The starting design is a 92-residue minibinder that lays its first helix across the strands of its target, the OB fold domain of a single-stranded DNA binding protein (Ssb-like) from an unclassified Candidatus Bathyarchaeota archaeon. None of these binders was made or assayed, so every structure and outcome is a computed prediction.

Target: MKKVSLKAEVLEIAKPMLVFTRFGNYATVTNALIADKTGQIKLCLWNEQIDSISIGDTIQIENASISTFRGERQLRIGKKGILHSVESMIAN

Starting design: SSEEAEKALKEYIATQALYLLQYALYLEEGEKAVPETVEALYNMLKVLKSKEDRLEIVKEAMEYLKEEIKNAPIAALYYKYVTELYEKIKNQ

Folding the sequences together gives this model.
Amino acid sequence: MKKVSLKAEVLEIAKPMLVFTRFGNYATVTNALIADKTGQIKLCLWNEQIDSISIGDTIQIENASISTFRGERQLRIGKKGILHSVESMIAN
Amino acid sequence: SSEEAEKALKEYIATQALYLLQYALYLEEGEKAVPETVEALYNMLKVLKSKEDRLEIVKEAMEYLKEEIKNAPIAALYYKYVTELYEKIKNQ
């Protein structure tokens, strides 16, 4: 299984969407636009992950996968993935 | 409601279907989830009156799942079940 790790800045966070699960309850999903010096990519965030970041954060991502969703490449963080802020909101 | 509302509902359900599958592939576990997730997909589509719209969404789901096999091998099992759903709806 191919996994990706990177550090990036959060540029944008889309308005979260409620989505149905197979259990008939809801999860929340959004995409964040993240960037480093090499480029930008969408990061797909689920549930409490959405609240764990803010625009302007520098975040560390580990064990993410790259996929295509409706023609757009995006990163996903699965069950074993790690997402956290690694610095203060503004780098000193 | 307007033609725009009806088009928006179709697009909403199409998006919901893909996120249902993405959630199942990466945030849930086990082969036992596959038939339950496909049943949830089927039930989700029932809000759409057009058979052609339902088939279009299922076909997009099949294309998504086929692309995801490289990231999540269980997507092949989902693809088989969703293909069977396609044929079921087509034959109604």
């Amino acid at each position: 299984m191919k996994k990706v790790s990177l550090k990036a800045e959060v540029l944008e966070i889309a308005k979260p969407m409620l989505v149905f699960t197979r259990f008939g309850n809801y999860a929340t999903v959004t995409n964040a636009l993240i960037a480093d010096k090499t480029g930008q990519i969408k990061l797909c965030l689920w549930n409490e992950q959405i609240d764990s970041i803010s625009i302007g954060d520098t975040i560390q991502i580990e064990n993410a996968s790259i996929s295509t969703f409706r023609g757009e490449r995006q990163l996903r963080i699965g069950k074993k993935g790690i997402l956290h802020s690694v610095e203060s909101m503004i780098a000193n | 409601s307007s033609e725009e509302a009806e088009k928006a509902l179709k697009e909403y359900i199409a998006t919901q279907a893909l996120y249902l599958l993405q959630y199942a592939l990466y945030l849930e576990e086990g082969e036992k989830a596959v038939p339950e997730t496909v049943e949830a997909l089927y039930n989700m589509l029932k809000v759409l009156k057009s058979k052609e719209d339902r088939l279009e969404i299922v076909k997009e789901a099949m294309e998504y799942l086929k692309e995801e096999i490289k990231n999540a091998p269980i997507a092949a099992l989902y693809y088989k079940y969703v293909t069977e759903l396609y044929e079921k709806i087509k034959n109604q």

In the middle of that helix, binder Leu18, Tyr19, Gln22 and Tyr23 cover a surface that includes target Met17, Val19, Trp46 and Phe69. Around them, binder glutamates pair with target Arg22, Arg70 and Arg76. All substitutions are in the binder, as is any residue not marked as the target's. Each design is compared with the working design, the best so far, which at first is the starting one.

What does Gln22Glu/Leu27Glu do? Gln22 hydrogen-bonds to target Trp46 and Gln74 and rests against target Arg76, while Leu27 lies on target Trp46.

Result: Predicted binding is essentially unchanged, and the working design stays. Glu22 gives up the hydrogen bonds but forms a salt bridge with target Arg76, and Glu27 still reaches target Trp46. Gains and losses may cancel.

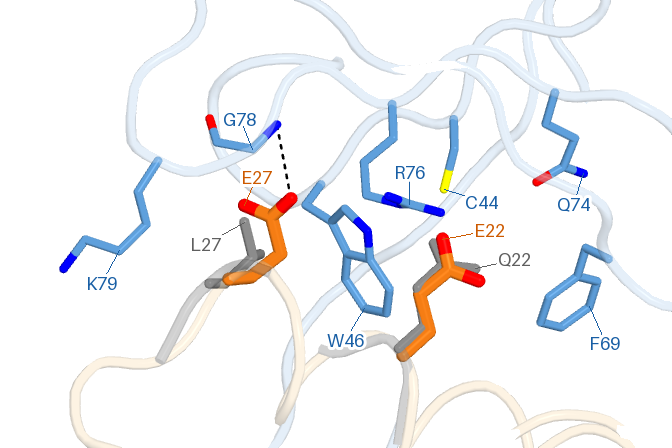
Gln22Glu/Leu27Glu near target Trp46, Phe69 and Arg76, with old side chains in gray, new ones in orange and target residues in blue. Dashes in these pictures mark polar contacts in a single prediction; a bond that most other predictions lack is treated as absent in the text.

How does Gln16Leu/Leu18Trp fare? Gln16 touches target Met17 and hydrogen-bonds to the backbone of target Leu18 and Phe20. The binder's own Leu18 sits against target Phe69 and Arg70.

Result: The pair is predicted to diminish binding sharply and is dropped. Leucine cannot make Gln16's hydrogen bonds. Trp18 meets target Phe69 and Gln74, but Tyr19 and Tyr64 lose their hold on that phenylalanine, perhaps crowded out by the larger ring.

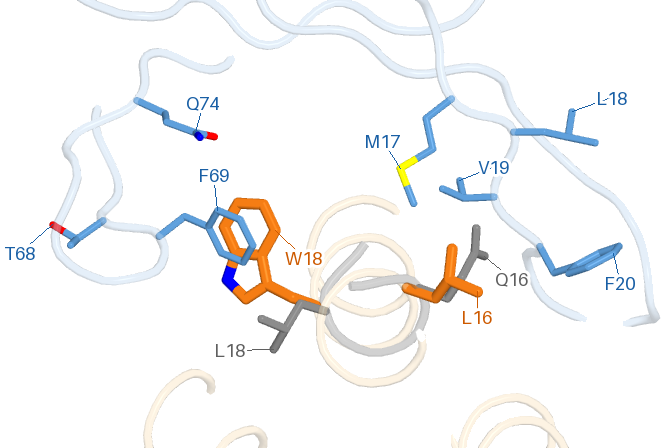
Gln16Leu/Leu18Trp beside target Met17, Leu18, Phe20, Phe69 and Gln74.

What about Ala14Lys/Lys90Leu? Ala14 only grazes target Arg70, and Lys90, in the fourth helix, has no lasting contact with the target.

Result: These substitutions are predicted to be tolerated, with no gain, and are not kept. Lys14 brings a positive charge near target Arg70, a repulsion its flexible side chain may soften. Leu90 stays clear of the target.

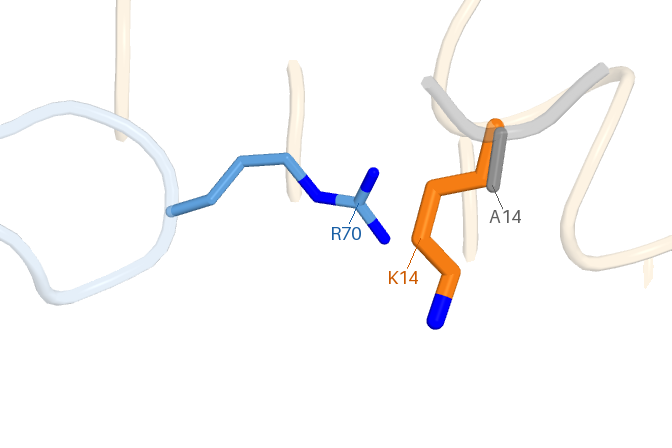
Ala14Lys next to target Arg70.

What follows from Tyr19Ile/Asn71Asp? Tyr19 spans target Met17, Val19, Val29, Trp46 and Phe69. Asn71, in the third helix, hydrogen-bonds to the backbone of target Ile66.

Result: This design is expected to hurt binding and is set aside. Ile19 reaches the same partners, though possibly less snugly than a ring. Asp71 trades the backbone bond for a salt bridge with target Arg76, and Gln16 loses its bond to target Phe20. Either substitution could be responsible.

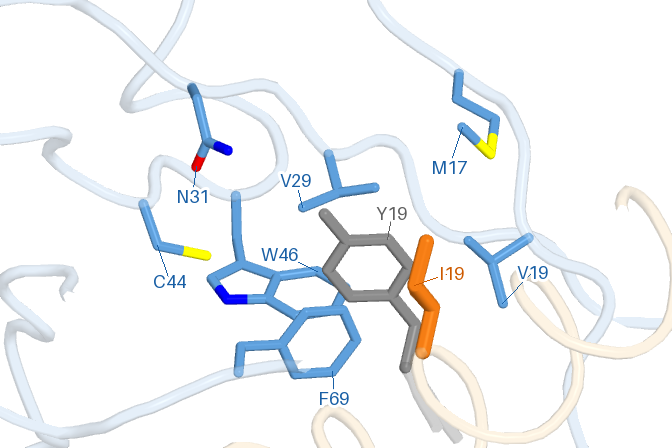
Tyr19Ile among target Met17, Val19, Val29, Trp46 and Phe69.

How does the interface respond to Gln16Asp/Glu36Asp? Gln16 holds the backbone of target Leu18 and Phe20, and Glu36, in the second helix, forms a salt bridge with target Arg22.

Result: The prediction is diminished binding, so neither is kept. Asp16 retains the bond to target Phe20 but not to target Leu18. Asp36 touches target Arg22 and Phe23 without the salt bridge, plausibly because aspartate is a carbon shorter than glutamate.

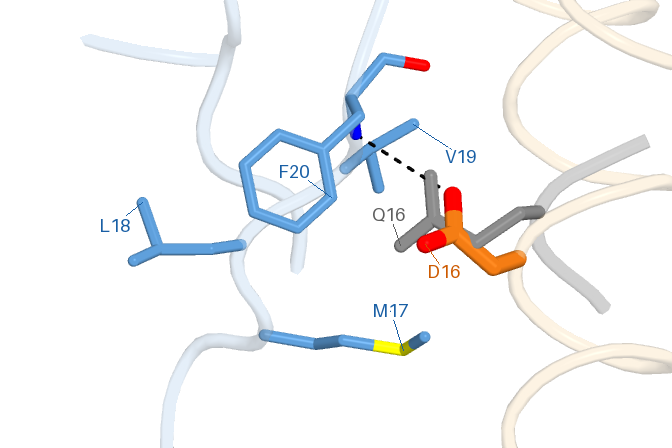
Gln16Asp alongside target Met17, Leu18, Val19 and Phe20.

What happens with Tyr19Thr/Gln22Asp? Tyr19 covers the hydrophobic patch from target Met17 to Phe69, and Gln22 bonds to target Trp46 and Gln74.

Result: The combination is predicted to be damaging and is discarded. Thr19 reaches only target Val19 and Trp46, probably leaving part of the patch uncovered. Asp22 pairs with target Arg76 but loses the glutamine's hydrogen bonds.

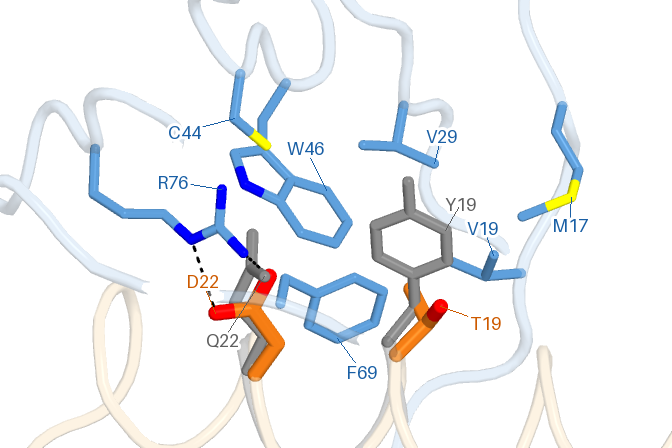
Tyr19Thr/Gln22Asp with target Val19, Trp46, Phe69 and Arg76.

Where does Gln16Tyr/Glu28Trp lead? Gln16 bonds to the target backbone beside target Met17, and Glu28, in the loop after the first helix, pairs with target Arg22.

Result: No real change in binding is expected, and the working design stands. Tyr16 keeps the bond to target Phe20 and lies against target Met17 and Val19. Trp28 leans on target Arg22 without a salt bridge. Added packing may offset the lost polar contacts.

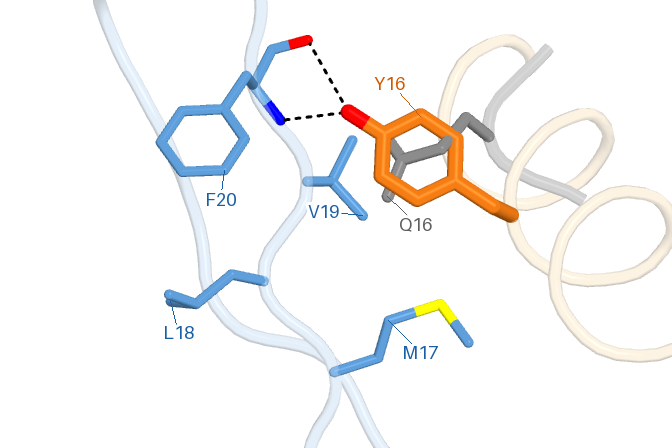
Gln16Tyr by target Met17, Leu18, Val19 and Phe20.

What is the effect of Lys7Glu/Gly30Asp? Neither Lys7, early in the first helix, nor Gly30, in the following loop, keeps any contact with the target.

Result: The pair is predicted to boost binding, and this becomes the working design. The new residues also stay off the target, and although Gln22 now touches target Phe69, the contacts do not explain the gain. Extra negative charge may suit a target face rich in arginine and lysine.

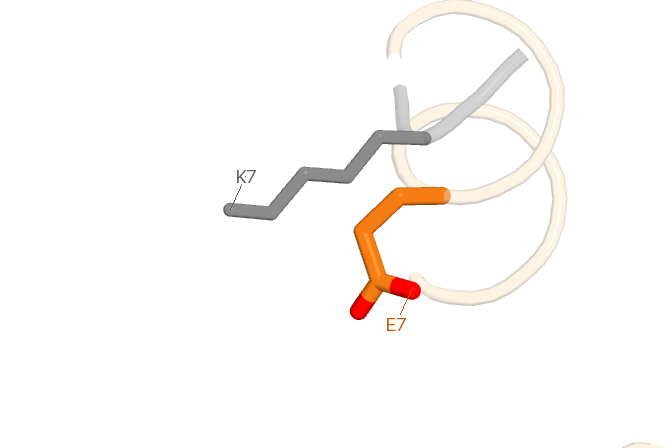
Lys7Glu, with no target residue near enough to be shown.

What comes of Leu18Asn/Lys70Asp? Leu18 rests on target Phe69 and Arg70, while the binder's Lys70 merely brushes target Met1.

Result: Binding is predicted to diminish, and the pair is left behind. Asp70 gains a backbone-to-backbone hydrogen bond with target Met1. Asn18 keeps target Phe69 but loses target Arg70, as does Thr15, and Tyr19 slips off the phenylalanine. A small polar residue may support this corner less well than leucine.

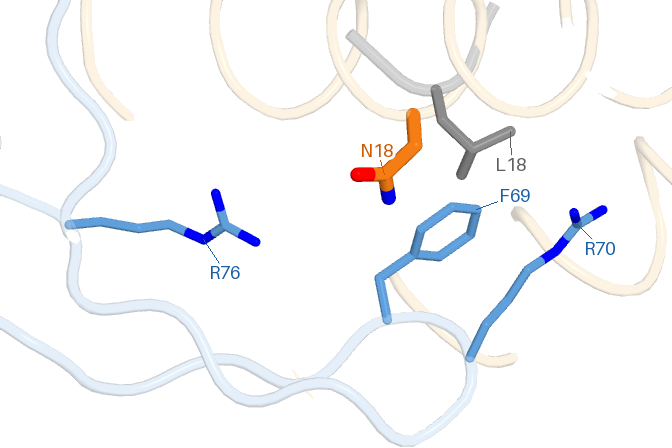
Leu18Asn near target Phe69, Arg70 and Arg76.

And Glu36Arg/Thr37Ile? Glu36 makes its salt bridge with target Arg22, which Thr37 scarcely reaches.

Result: These substitutions are expected to hurt and are not adopted. Arg36 hydrogen-bonds to the backbone of target Thr21, which Ile37 just grazes, but it also sets a positive charge beside target Arg22. Losing the salt bridge, as Asp36 did, is a likely cost, here joined by repulsion.

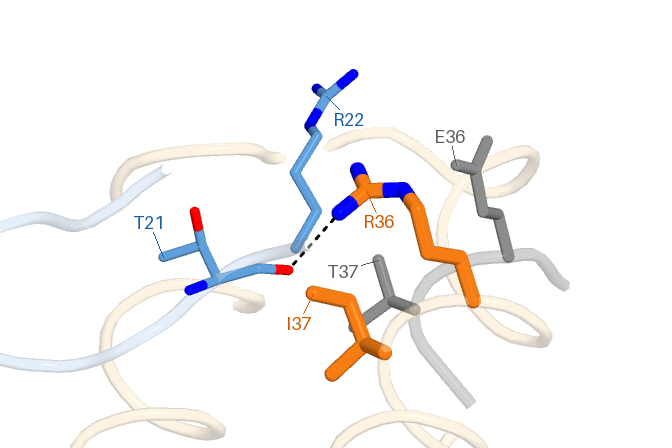
Glu36Arg/Thr37Ile beside target Thr21 and Arg22.

What does Glu6Asp/Glu68Asp bring? Glu6 lies away from the target, and Glu68, in the third helix, pairs with target Arg76.

Result: This design is predicted to be advantageous and takes over as the working design. Asp6 makes no contact, and Asp68 keeps the salt bridge. Tyr23 gains a hydrogen bond to target Asn47, Tyr26 moves from target Arg76 onto target Trp46 and Gly78, and Gln22 loses its bond to target Trp46. The shorter acid may reposition the arginine and let the helix settle, though its effect is not separated from that of Asp6.

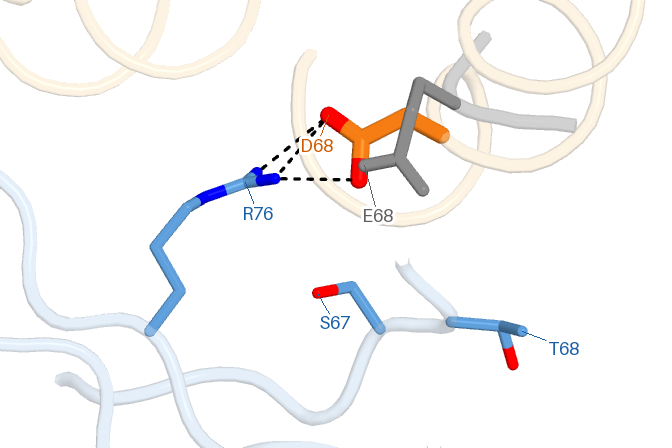
Glu68Asp with target Ser67, Thr68 and Arg76.

How does Leu18Asn/Asp68Glu compare? Leu18 lies against target Phe69 and Arg70, and Asp68 holds target Arg76.

Result: It is predicted to be severely damaging, and the working design is retained. Asn18 again loses target Arg70, and Tyr19 again leaves target Phe69. Glu68 hydrogen-bonds to target Ser67 in place of the salt bridge. Glutamate made that bridge in earlier designs, so its loss probably reflects the combination.

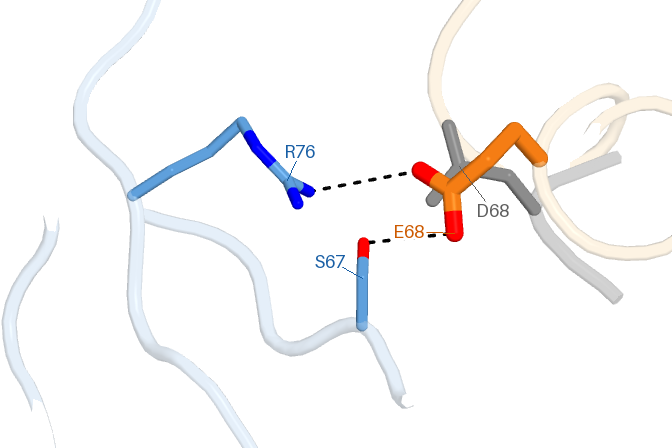
Asp68Glu next to target Ser67 and Arg76.

What happens to the loop with Glu28Leu/Glu29Asp? In the current working design, Glu28 rests on target Gly78 and Lys80, and it is Glu29 that pairs with target Arg22.

Result: The change is expected to hurt binding and is not carried forward. Leu28 makes a backbone hydrogen bond to target Lys79, and Asp29 also turns to that lysine, abandoning target Arg22. Tyr23 loses its bond to target Asn47. Since the design with Trp28 is predicted to be tolerated, the loop's shift may matter more than losing an acid at 28.

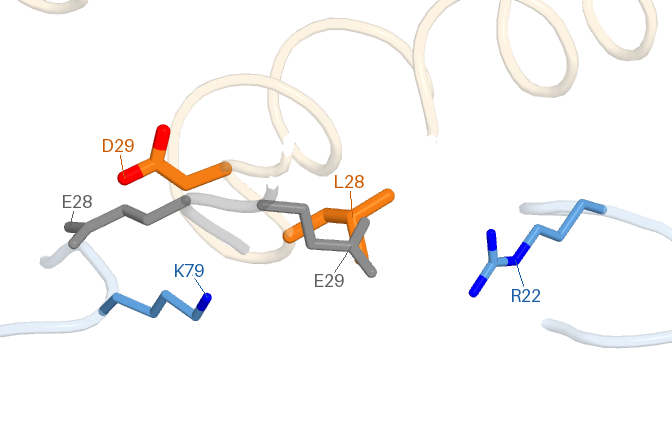
Glu28Leu/Glu29Asp near target Arg22 and Lys79, with the old binder overlaid on the new pose.

What do we get from Glu60Tyr/Asn71Tyr? In the third helix, Glu60 pairs with target Arg70, while Asn71 touches target Ser65 and bonds to the backbone of target Ile66.

Result: A steep loss of binding is predicted, so both are dropped. Tyr60 hardly reaches target Arg70, and Tyr71 lies against target Met1. The helix loses a polar anchor at each position, and the rings apparently offer little in return.

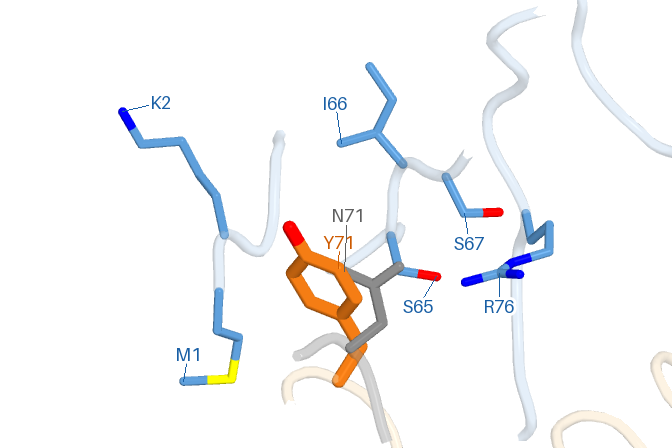
Asn71Tyr among target Met1, Ser65, Ile66 and Ser67.

What about Leu18Gly/Gln22Asp? Leu18 contacts target Phe69 and Arg70. Gln22 now lies against target Trp46 and Phe69 and hydrogen-bonds to target Gln74.

Result: This pair is expected to hurt badly and is discarded. Gly18 has almost no contact with target Phe69, and Asp22 exchanges target Trp46 and Gln74 for a salt bridge with target Arg76. Glycine removes a hydrophobic side chain and tends to destabilize helices, and both effects may contribute.

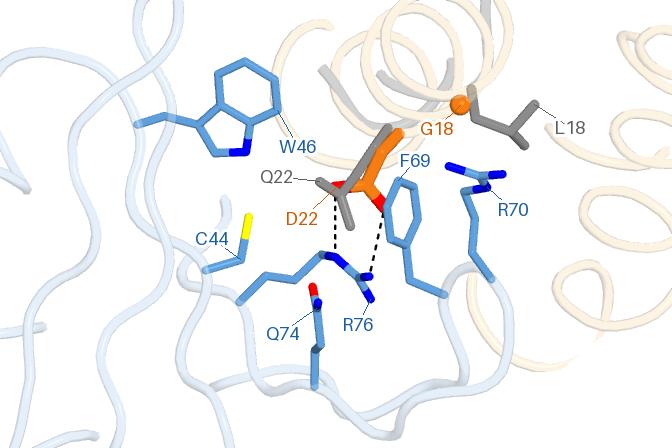
Leu18Gly/Gln22Asp with target Trp46, Phe69, Arg70, Gln74 and Arg76.

How does Glu11Asp/Leu20Ile turn out? Glu11 forms a salt bridge with target Arg70, and Leu20 rests on target Thr21.

Result: The substitutions are predicted to diminish binding and are not kept. Asp11 preserves the salt bridge, while Ile20 moves to target Phe20. Farther along, Tyr23 loses target Asn47 and Tyr26 loses target Trp46. Even these conservative changes may alter how the helix sits.

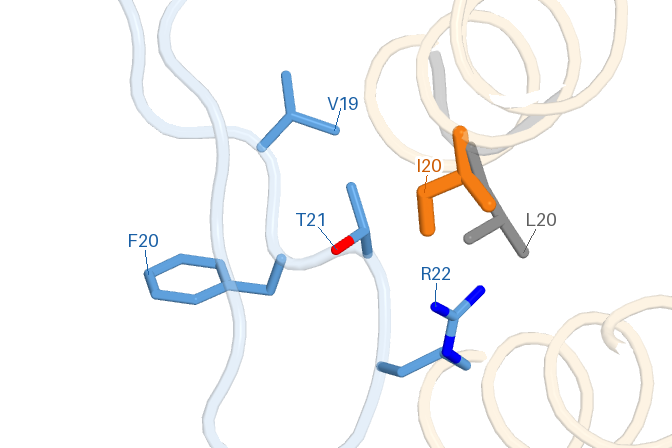
Leu20Ile beside target Val19, Phe20, Thr21 and Arg22.

What does Gln22Asp/Ala40Gly do? Gln22 touches target Trp46 and Phe69 and bonds to target Gln74, and Ala40, in the second helix, meets target Arg22.

Result: Predicted to be damaging, this design leaves the working design in place. Gly40 loses touch with the target. Asp22 again pairs with target Arg76 at the expense of target Trp46 and Gln74. Given the predicted tolerance of the Glu22 design, aspartate's short reach is a likelier problem than its charge.

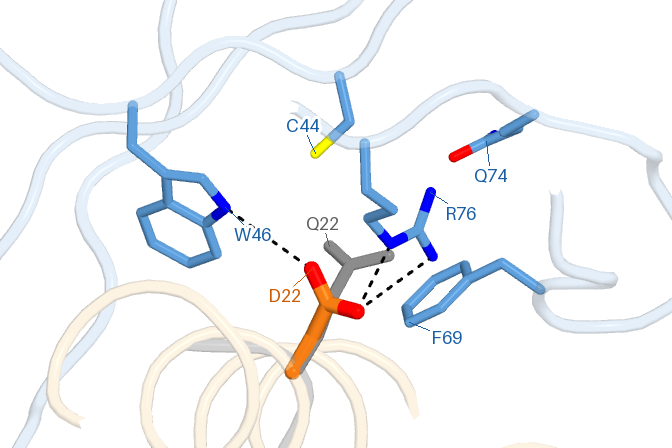
Gln22Asp near target Trp46, Phe69, Gln74 and Arg76.

What follows from Gln16Arg/Tyr23Phe? Gln16 touches target Val19 and bonds to the backbone on either side of it. Tyr23 covers target Thr21, Ala27 and Trp46 and hydrogen-bonds to target Asn47.

Result: Binding is predicted to diminish greatly, and the pair is set aside. Arg16 lies on target Met17 and Val19 without the backbone bonds. Phe23 keeps the ring's packing but has no hydroxyl for target Asn47. Either loss of hydrogen bonding could account for the drop.

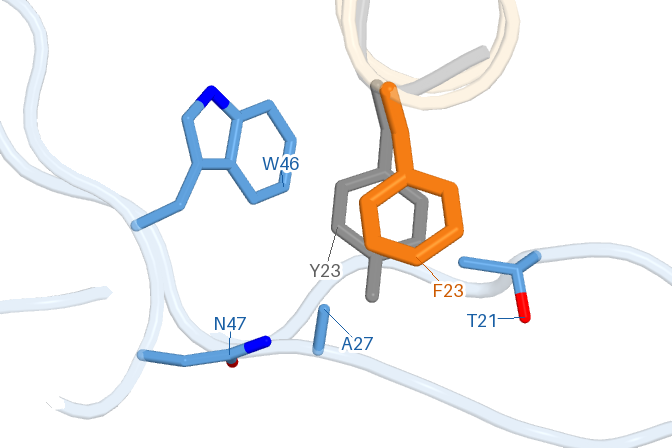
Tyr23Phe with target Thr21, Ala27, Trp46 and Asn47.

How does Leu25Pro/Tyr64Leu fare? Leu25, late in the first helix, rests on target Arg76. Tyr64 hydrogen-bonds to that arginine and lies against target Phe69.

Result: The pair is predicted to be very damaging and is not adopted. Pro25 leaves the target, and Leu64 keeps only target Phe69. Proline lacks the backbone NH that a helix relies on and may distort this turn, which would fit the neighboring Tyr26 losing target Trp46.

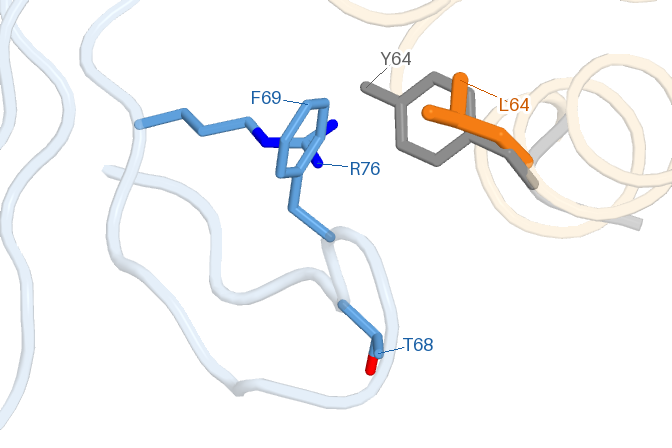
Tyr64Leu near target Thr68, Phe69 and Arg76.

The best design overall carries Glu6Asp/Lys7Glu/Gly30Asp/Glu68Asp. It is predicted to bind far better than the starting design, and its interface is modelled with confidence.

Final design: SSEEADEALKEYIATQALYLLQYALYLEEDEKAVPETVEALYNMLKVLKSKEDRLEIVKEAMEYLKEDIKNAPIAALYYKYVTELYEKIKNQ

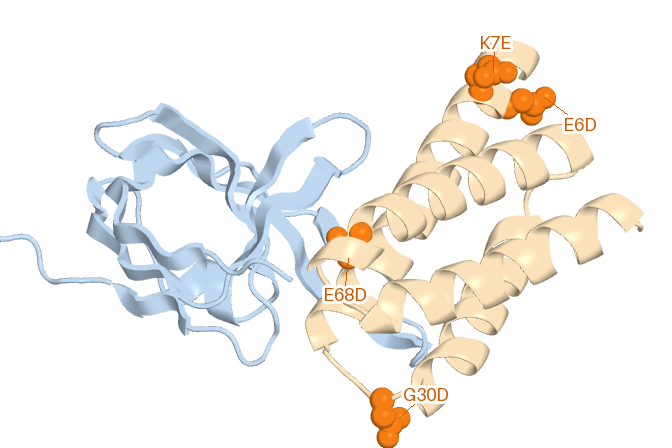
The whole final complex, with the target in pale blue, the binder in pale orange and side chains that differ from the start as orange spheres.

What, then, does this target want? Because the substitutions come in pairs, conclusions about single positions are inferences. The predictions favor a first helix with leucine at 18 against target Phe69 and Arg70, tyrosine at 19 across the hydrophobic patch, and tyrosine at 23 on target Trp46 with its hydroxyl toward target Asn47. Position 16 appears to need a hydrogen-bonding side chain with enough reach for the target backbone, glutamine or possibly tyrosine, and position 22 suits glutamine or glutamate. Tyr26, Tyr64 and Asn71 support the edges.

Around this core, the predictions favor acids facing the target's arginines: Glu11 and Glu60 for target Arg70, Glu29 and Glu36 for target Arg22, and Asp68 for target Arg76. Added negative charge away from the interface may also help. They weigh against smaller residues at 18, 19 and 22, tryptophan at 18, arginine at 16 or 36, losing the polar anchors at 60 and 71, and placing glycine or proline within the contacting helices.